# Reading a nanobody's interface with TusB

The nanobody in this tutorial covers a patch of TusB, a sulfur relay protein from Gammaproteobacteria. The patch runs from a largely hydrophobic helix face through an acidic loop to a neighboring strand.

Target sequence: MSTLHIVNKPRQAMELCIRAVASGDTVLLIEDAVYELMSSAQRLNVLPGGCSVCVMDMDAKARGVEVSAPFEVIDYNRFVSLCVDDDKILSWF

Starting nanobody: QLQLVESGGGLVQAGGSMRLSCAASRNIRYIRMGWHRQAPGKQRELVAKILLDAAKYADSVKGRFTISRDNTKNTVYLQMNSLKVEDTAVYYCAAEDFWRNSTYWGQGTQVTVSS

The two are predicted to dock like this:
């Protein structure tokens, strides 16, 4: 069983999400949550091994946020695929 | 609130076809819609799910079942072909609204496949 965690705001929403992430889960940053990548993505460093962090391309570009390894930039088609593929989806808004 | 009403179930012979419908009380464009089923004595299992143009199916129904939707009618469908006795179950429509962290279920419709 895998969970997709969708986060749309930085700071408090991200902190709550991090407490729930398990190995094998995916974290997807959308909207203002892409700002979590700034300042070397410090808050994300505590995520368990074996999880993935994806970033919505459109939201990062709109906000001028550069995305680098290990974070994966995804387009809308990949976003829809993630939302269909995972067993559970949790939103942290 | 989102209300879901299933219809189209009934008795069908093995090898036959049936189409289930799920009418939603409001717009379902950006909601993950799905069909689940529960056979007697078994746990409820995913059959198919759809979001926008993407669909995913349980292995046991691939190639035989098709999920689709009509956003103008706020309705999702399950076309079931080449039915087997093993497909006998109560079929439930589900709607997952990620923006509200809410899942809504219909009341279920019985599908019985006779040999």
């Amino acid at each position: 069983m895998s969970t997709l965690h969708i986060v749309n705001k930085p700071r408090q929403a991200m902190e709550l999400c991090i407490r729930a992430v398990a190995s094998g889960d995916t974290v997807l940053l959308i909207e203002d949550a892409v700002y979590e990548l700034m300042s070397s993505a410090q808050r994300l460093n505590v995520l368990p091994g074996g999880c993935s962090v994806c970033v919505m391309d459109m939201d990062a570009k709109a906000r001028g946020v550069e995305v680098s390894a290990p974070f994966e930039v995804i387009d809308y088609n990949r976003f829809v695929s993630l939302c269909v593929d995972d067993d559970k989806i949790l939103s942290w808004f | 609130q989102l209300q879901l009403v299933e219809s189209g179930g009934g008795l069908v012979q093995a090898g036959g076809s049936m189409r289930l419908s799920c009418a939603a009380s409001r717009n379902i464009r950006y909601i993950r819609m799905g069909w689940h089923r529960q056979a007697p004595g078994k746990q409820r299992e995913l059959v198919a799910k759809i979001l926008l143009d993407a669909a995913k199916y349980a292995d046991s129904v691939k190639g035989r079942f098709t999920i689709s939707r009509d956003n103008t009618k706020n309705t999702v469908y399950l076309q079931m072909n080449s039915l087997k006795v093993e497909d006998t179950a109560v079929y439930y429509c589900a709607a997952e609204d990620f923006w509200r962290n809410s899942t809504y279920w219909g009341q279920g419709t019985q599908v019985t496949v006779s040999s």

All structures and binding outcomes here are computed, not measured. Residues are numbered sequentially along each chain, without an antibody numbering scheme. Each mutant is made from the best design so far, initially the starting nanobody, and compared with it.

## 1. p.Lys56Val

What does p.Lys56Val do in the binder's CDR2 loop?

Prediction: Binding is expected to be weaker, so Lys56 stays. The lysine hydrogen-bonds to the backbone of target Asp85, a bond that valine's short, nonpolar side chain cannot make. That loss may explain the result, although the mutant cannot be placed reliably on the target.

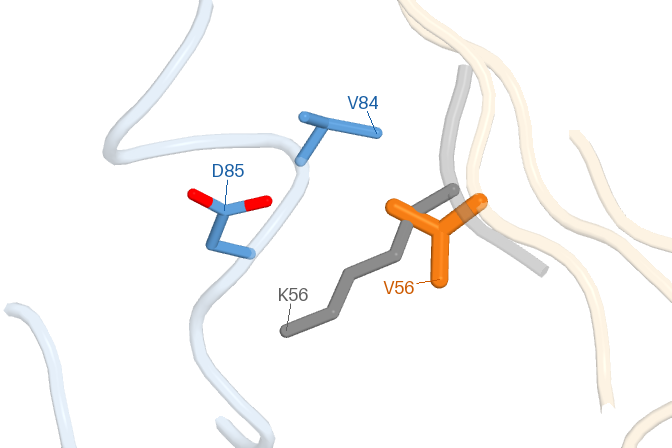
The p.Lys56Val site, with the old side chain in gray, the new one in orange, and target Val84 and Asp85 in blue. In every panel, a dashed line is a polar contact in that particular model; the text goes by what most predictions agree on, which may be fewer bonds.

## 2. p.Tyr30Phe/p.Leu51Ile

How does the conservative pair p.Tyr30Phe/p.Leu51Ile, in CDR1 and CDR2, fare?

Prediction: This mutant is a better predicted binder, and both mutations are carried forward. Binder Tyr30 only grazes target Tyr76, and Phe30 has no lasting contact. At position 51, leucine rests on target Val80 and Cys83, whereas isoleucine meets Cys83 and Val84. Its different branching may suit the helix, but this mutant cannot separate the two effects.

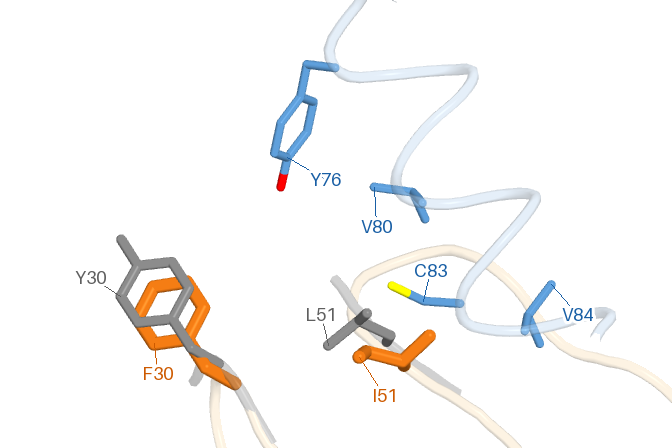
The p.Tyr30Phe/p.Leu51Ile sites with target Tyr76, Val80, Cys83 and Val84.

## 3. p.Arg29Glu

What follows from reversing a CDR1 charge with p.Arg29Glu?

Prediction: The mutation is predicted to be advantageous and is kept. Neither arginine nor glutamate makes steady contact with TusB here, so the contacts do not explain the gain.

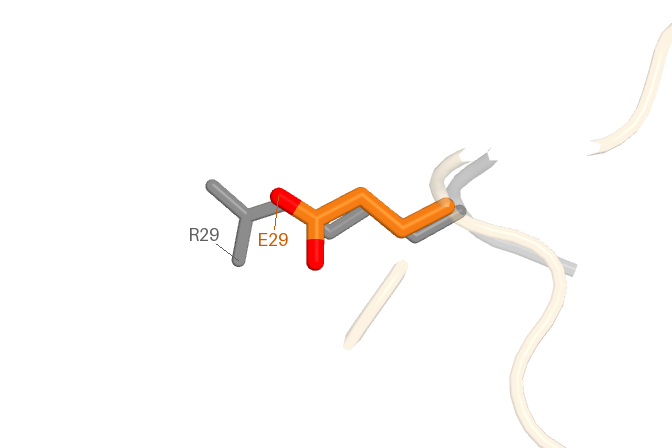
The p.Arg29Glu site, with no target residue near enough to draw.

## 4. p.Ile51Tyr

What happens when p.Ile51Tyr puts an aromatic ring in CDR2?

Prediction: Predicted binding is stronger, and Tyr51 joins the best design so far. Packing at this position moves from target Cys83 and Val84 to Val80 and Cys83, while binder Trp99 gains contact with target Ile6. A broad ring plausibly covers the hydrophobic helix face more fully than isoleucine does.

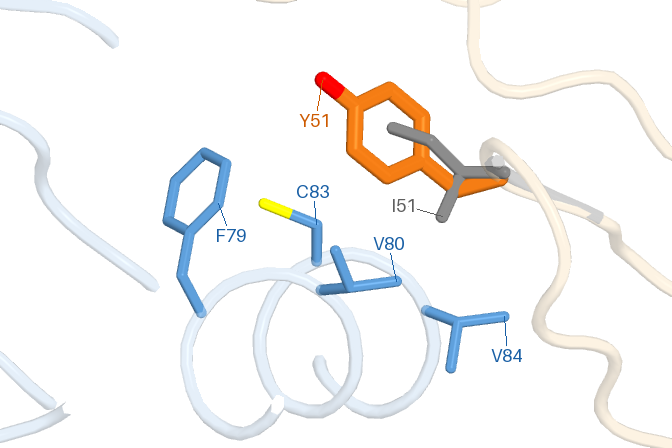
The p.Ile51Tyr site beside target Phe79, Val80, Cys83 and Val84.

## 5. p.Phe30Tyr

Does restoring a CDR1 hydroxyl with p.Phe30Tyr matter?

Prediction: Predicted binding is about the same, and Phe30 remains. Neither ring holds a contact with the target. This suggests that the gain in mutant 2 comes mainly from position 51, although the surrounding sequence now differs.

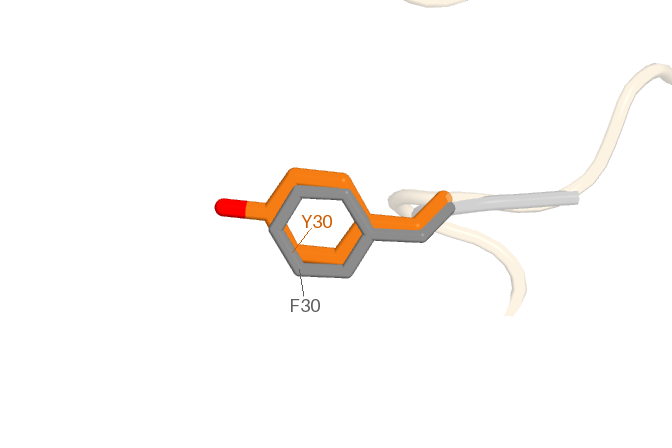
The p.Phe30Tyr site, with no target residue within drawing range.

## 6. p.Lys49Ile/p.Asn101Arg

What is the effect of p.Lys49Ile/p.Asn101Arg, which removes a positive charge from CDR2 and adds one to CDR3?

Prediction: The pair is predicted to impair binding and is dropped. Binder Ile49 still touches target Val84 but lacks the lysine's hydrogen bonds to the Val84 and Asp86 backbone. Binder Arg101 stays against target Ser91, yet loses the asparagine's bond to that backbone and its packing with Leu90.

Elsewhere, binder Lys56 and Phe98 gain contact with target Val84 and Phe79, respectively, and binder Glu96 bonds to the target's Ile89 backbone, while binder Trp99 leaves target Ile6. The lost hydrogen bonds probably outweigh the gains, though neither mutation can be blamed alone.

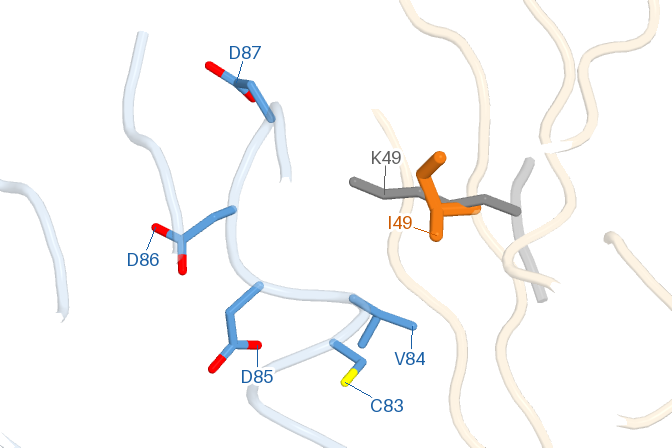
The p.Lys49Ile site with target residues Cys83 through Asp87.

## 7. p.Phe30Tyr/p.Ser102Glu

How does the binder respond to p.Phe30Tyr/p.Ser102Glu, which pairs the CDR1 hydroxyl with a new acid in CDR3?

Prediction: The pair is predicted to be tolerated, with essentially no change, and is not adopted. Neither position engages TusB consistently before or after, which fits the neutral outcome.

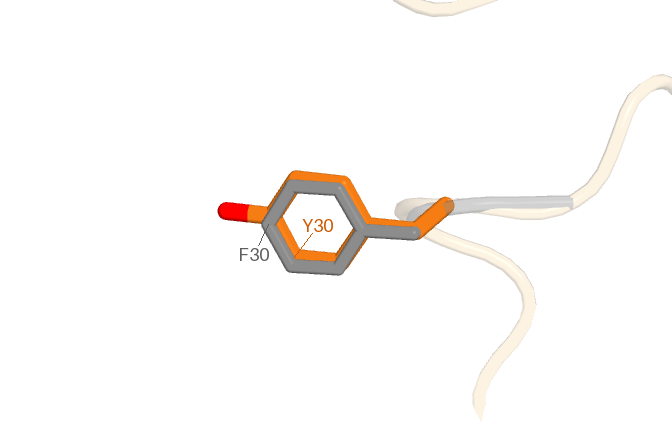
The p.Phe30Tyr site in this double mutant, with no target residue close enough to show.

## 8. p.Tyr51Phe/p.Glu96Asp

What comes of trimming side chains in CDR2 and CDR3 with p.Tyr51Phe/p.Glu96Asp?

Prediction: The pair is predicted to improve binding, making this the best design so far. Binder Phe51 keeps target Val80 and Cys83 and also reaches Phe79. Binder Glu96 only brushes target Ile89, and the shorter Asp96 has no stable contact. Binder Trp99 loses its contact with target Ile6. A ring without a hydroxyl may settle better on the nonpolar helix, but Asp96 could also contribute.

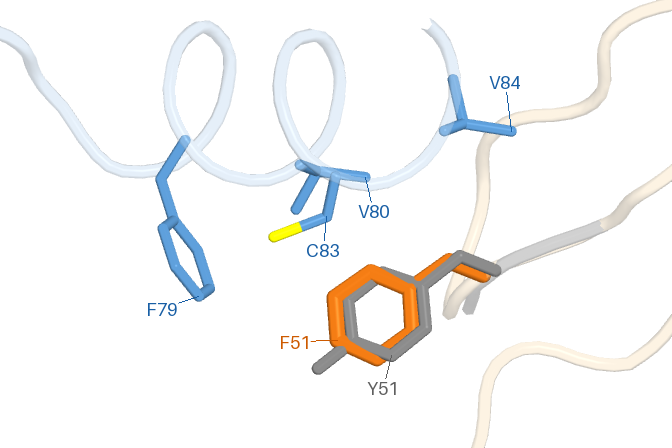
The p.Tyr51Phe site with target Phe79, Val80, Cys83 and Val84.

## 9. p.Trp99Ala

What if p.Trp99Ala reduces a CDR3 side chain to a methyl group?

Prediction: Predicted binding is far weaker, so Trp99 is retained. The tryptophan lies against target Phe79 and Phe93, whereas alanine merely skims Ser91 and Phe93. Binder Arg32 also loses its packing with target Ile89, and binder Phe98 with target Ile6. The large indole appears both to supply aromatic contact and to brace its neighbors.

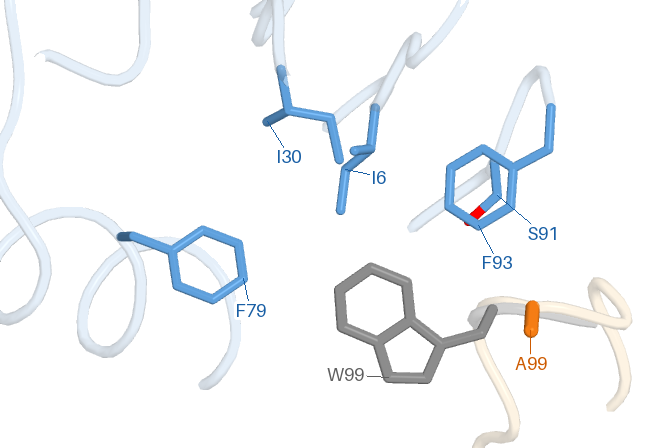
The p.Trp99Ala site among target Ile6, Ile30, Phe79, Ser91 and Phe93.

## 10. p.Phe51Trp/p.Ala54Ile

How does enlarging two hydrophobic CDR2 residues with p.Phe51Trp/p.Ala54Ile turn out?

Prediction: This is a much poorer predicted binder and is set aside. Binder Trp51 touches the same target residues as phenylalanine, and Ile54 adds target Val80 to alanine's contact with Val84. Binder Trp99 regains target Ile6, but binder Lys49 and Leu52 lose their packing with target Val84 and Tyr76, respectively. The added bulk may disturb how CDR2 sits, through either mutation or both.

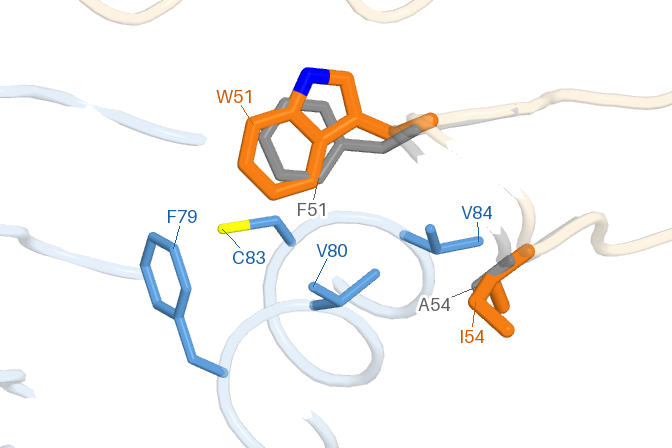
The p.Phe51Trp/p.Ala54Ile sites beside target Phe79, Val80, Cys83 and Val84.

## 11. p.Arg32Asp

What does the CDR1 charge reversal p.Arg32Asp bring?

Prediction: It is predicted to be severely damaging, and Arg32 stays. The arginine hydrogen-bonds to the backbone of target Cys83, Asp86 and Asp87 and leans on Ile89. The mutant has no dependable modelled position on TusB. Aspartate is short, cannot donate those bonds, and is probably repelled by the acidic loop.

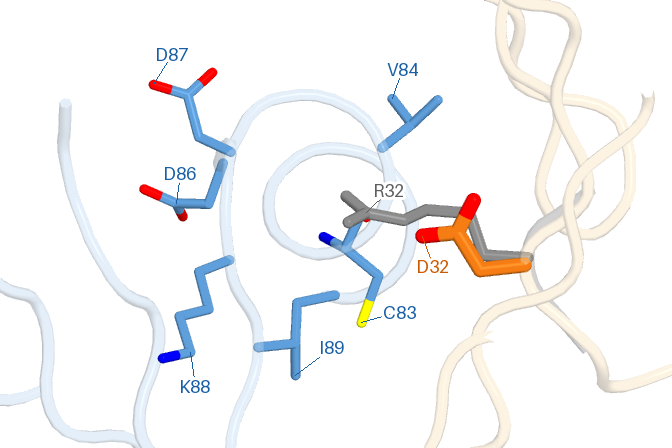
The p.Arg32Asp mutant laid onto the earlier design's pose, with target Cys83, Asp86, Asp87 and Ile89 among the residues drawn.

## 12. p.Phe30Tyr/p.Trp99Arg

Where does p.Phe30Tyr/p.Trp99Arg lead, with its long, charged side chain in CDR3?

Prediction: The pair is predicted to impair binding greatly and is not kept. Position 30 still has no regular target partner, and Arg99 holds none of tryptophan's contacts with target Phe79 and Phe93. As with Ala99, binder Arg32 and Phe98 lose their packing with target Ile89 and Ile6. Since p.Phe30Tyr alone is neutral in mutant 5, position 99 is the likely cause: length seems no substitute for an aromatic surface.

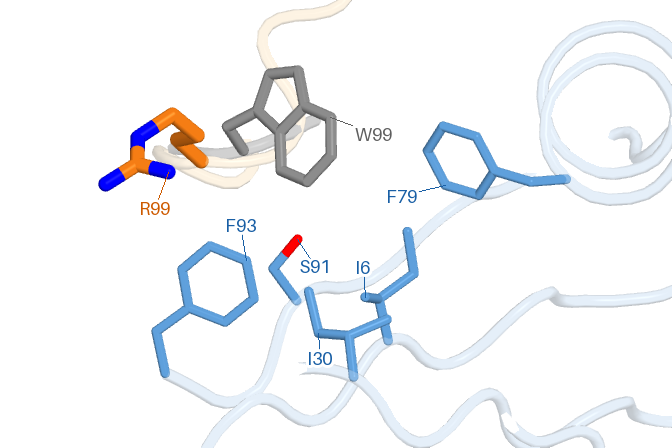
The p.Trp99Arg site with target Ile6, Ile30, Phe79, Ser91 and Phe93.

## 13. p.Arg32Asn/p.Lys56Asn

What happens when p.Arg32Asn/p.Lys56Asn swaps basic residues in CDR1 and CDR2 for neutral amides?

Prediction: Computed binding is much weaker, and neither mutation is carried forward. Of the arginine's contacts, binder Asn32 keeps only the bond to the target's Cys83 backbone. Binder Asn56 trades the lysine's bond to the target's Asp85 backbone for bonds to that side chain and to the backbone of Val84, which it also rests against.

The nanobody shifts, its Lys49 losing the bond to target Val84 and its Asn101 losing contact with target Leu90. Short amides seem unable to reproduce the original network, though their separate effects are unresolved.

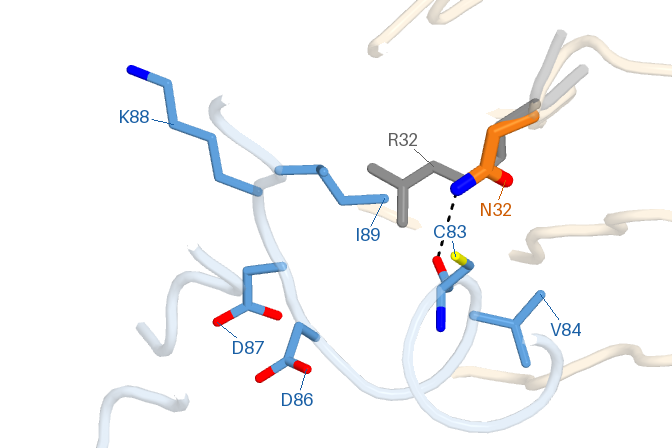
The p.Arg32Asn site with target Cys83, Val84 and Asp86 through Ile89.

## 14. p.Ala55Thr

How does adding a small polar branch to CDR2 with p.Ala55Thr play out?

Prediction: Predicted binding hardly changes, so Ala55 remains. Both residues make only glancing contact with target Val84, suggesting that this position lies at the margin of the interface.

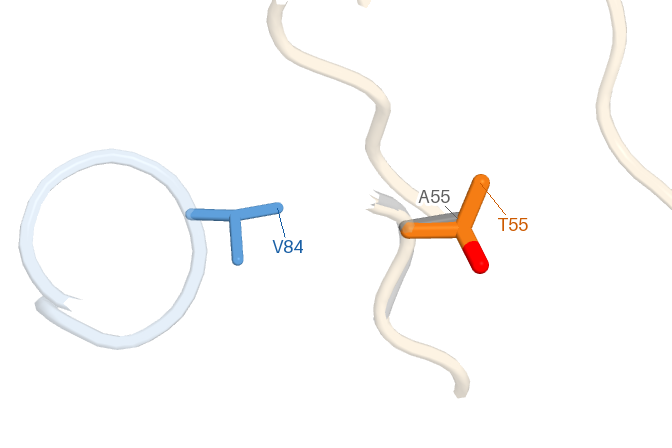
The p.Ala55Thr site next to target Val84.

## 15. p.Phe98Glu

What results when p.Phe98Glu exchanges a CDR3 ring for an acid?

Prediction: The mutant is a far poorer predicted binder, and Phe98 is kept. Its ring nestles against target Ile6, Cys83 and Ile89, while its backbone hydrogen-bonds to target Ser91. No trustworthy binding arrangement emerges with glutamate, plausibly because burying a charge among these nonpolar residues is costly.

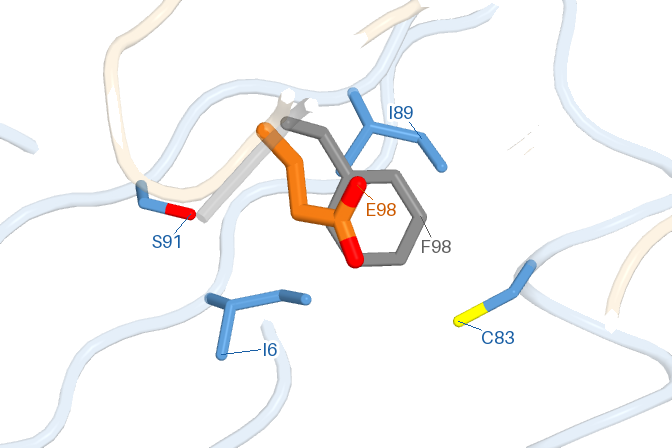
The p.Phe98Glu site among target Ile6, Cys83, Ile89 and Ser91.

## 16. p.Arg32Ile/p.Ile50Tyr

What does p.Arg32Ile/p.Ile50Tyr do by placing a hydrophobic residue in CDR1 and a ring in CDR2?

Prediction: The pair is predicted to be highly damaging and is discarded. Binder Ile32 touches target Cys83 and Ile89 but makes none of arginine's hydrogen bonds. Binder Tyr50 loses isoleucine's faint contact with target Val84. Target Phe79 gains binder Phe98 but loses Phe51 and Trp99, and target Leu90 loses binder Asn101. The missing arginine bonds would fit mutants 11 and 13 as well, although Tyr50 may share the blame.

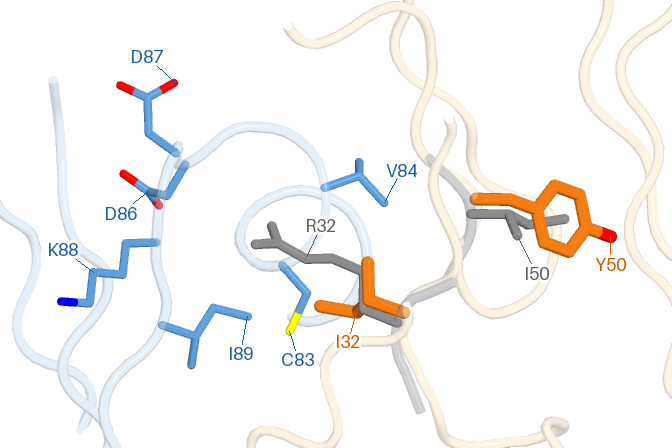
The p.Arg32Ile/p.Ile50Tyr sites with target Cys83, Val84 and Asp86 through Ile89.

## The resulting design

The best design overall is mutant 8, which differs from the start by p.Arg29Glu/p.Tyr30Phe/p.Leu51Phe/p.Glu96Asp. It is a far better predicted binder than the starting nanobody, and its interface is modelled with confidence.

Final sequence: QLQLVESGGGLVQAGGSMRLSCAASRNIEFIRMGWHRQAPGKQRELVAKIFLDAAKYADSVKGRFTISRDNTKNTVYLQMNSLKVEDTAVYYCAADDFWRNSTYWGQGTQVTVSS

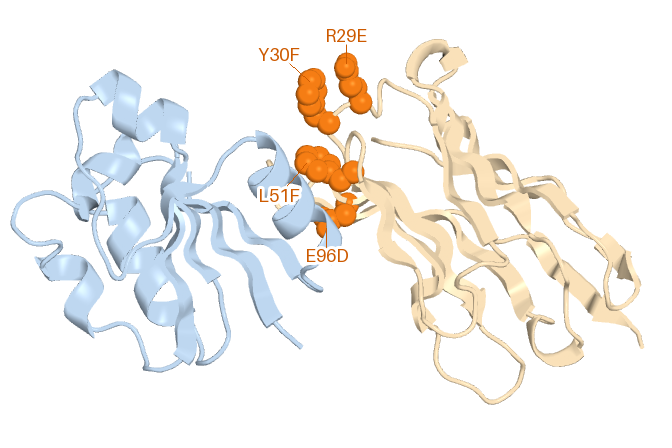
The whole final complex, with the target in pale blue, the binder in pale orange, and side chains that differ from the start as orange spheres.

## What TusB wants from a binder

Around the target's helix end and acidic loop, the predictions favor long, basic hydrogen-bond donors at binder positions 32, 49 and 56. Arginine at 32 and the two lysines all bond to the target's backbone, so reach probably matters alongside charge. Binder Asn101 adds a backbone bond on the target strand.

On the nonpolar surface, they favor binder Phe98 against target Ile6, Cys83 and Ile89, and binder Trp99 against target Phe79 and Phe93. A single aromatic ring suits binder position 51, with Leu52 and a small Ala54 alongside it on the helix. Binder Glu29 is also favored, for reasons the contacts leave open, while positions 30, 55 and 102 tolerate the mutations tried.

The predictions argue against replacing the basic residues at the interface with shorter ones, putting charges at 98 or 99, shrinking 99, or enlarging 51 and 54 together.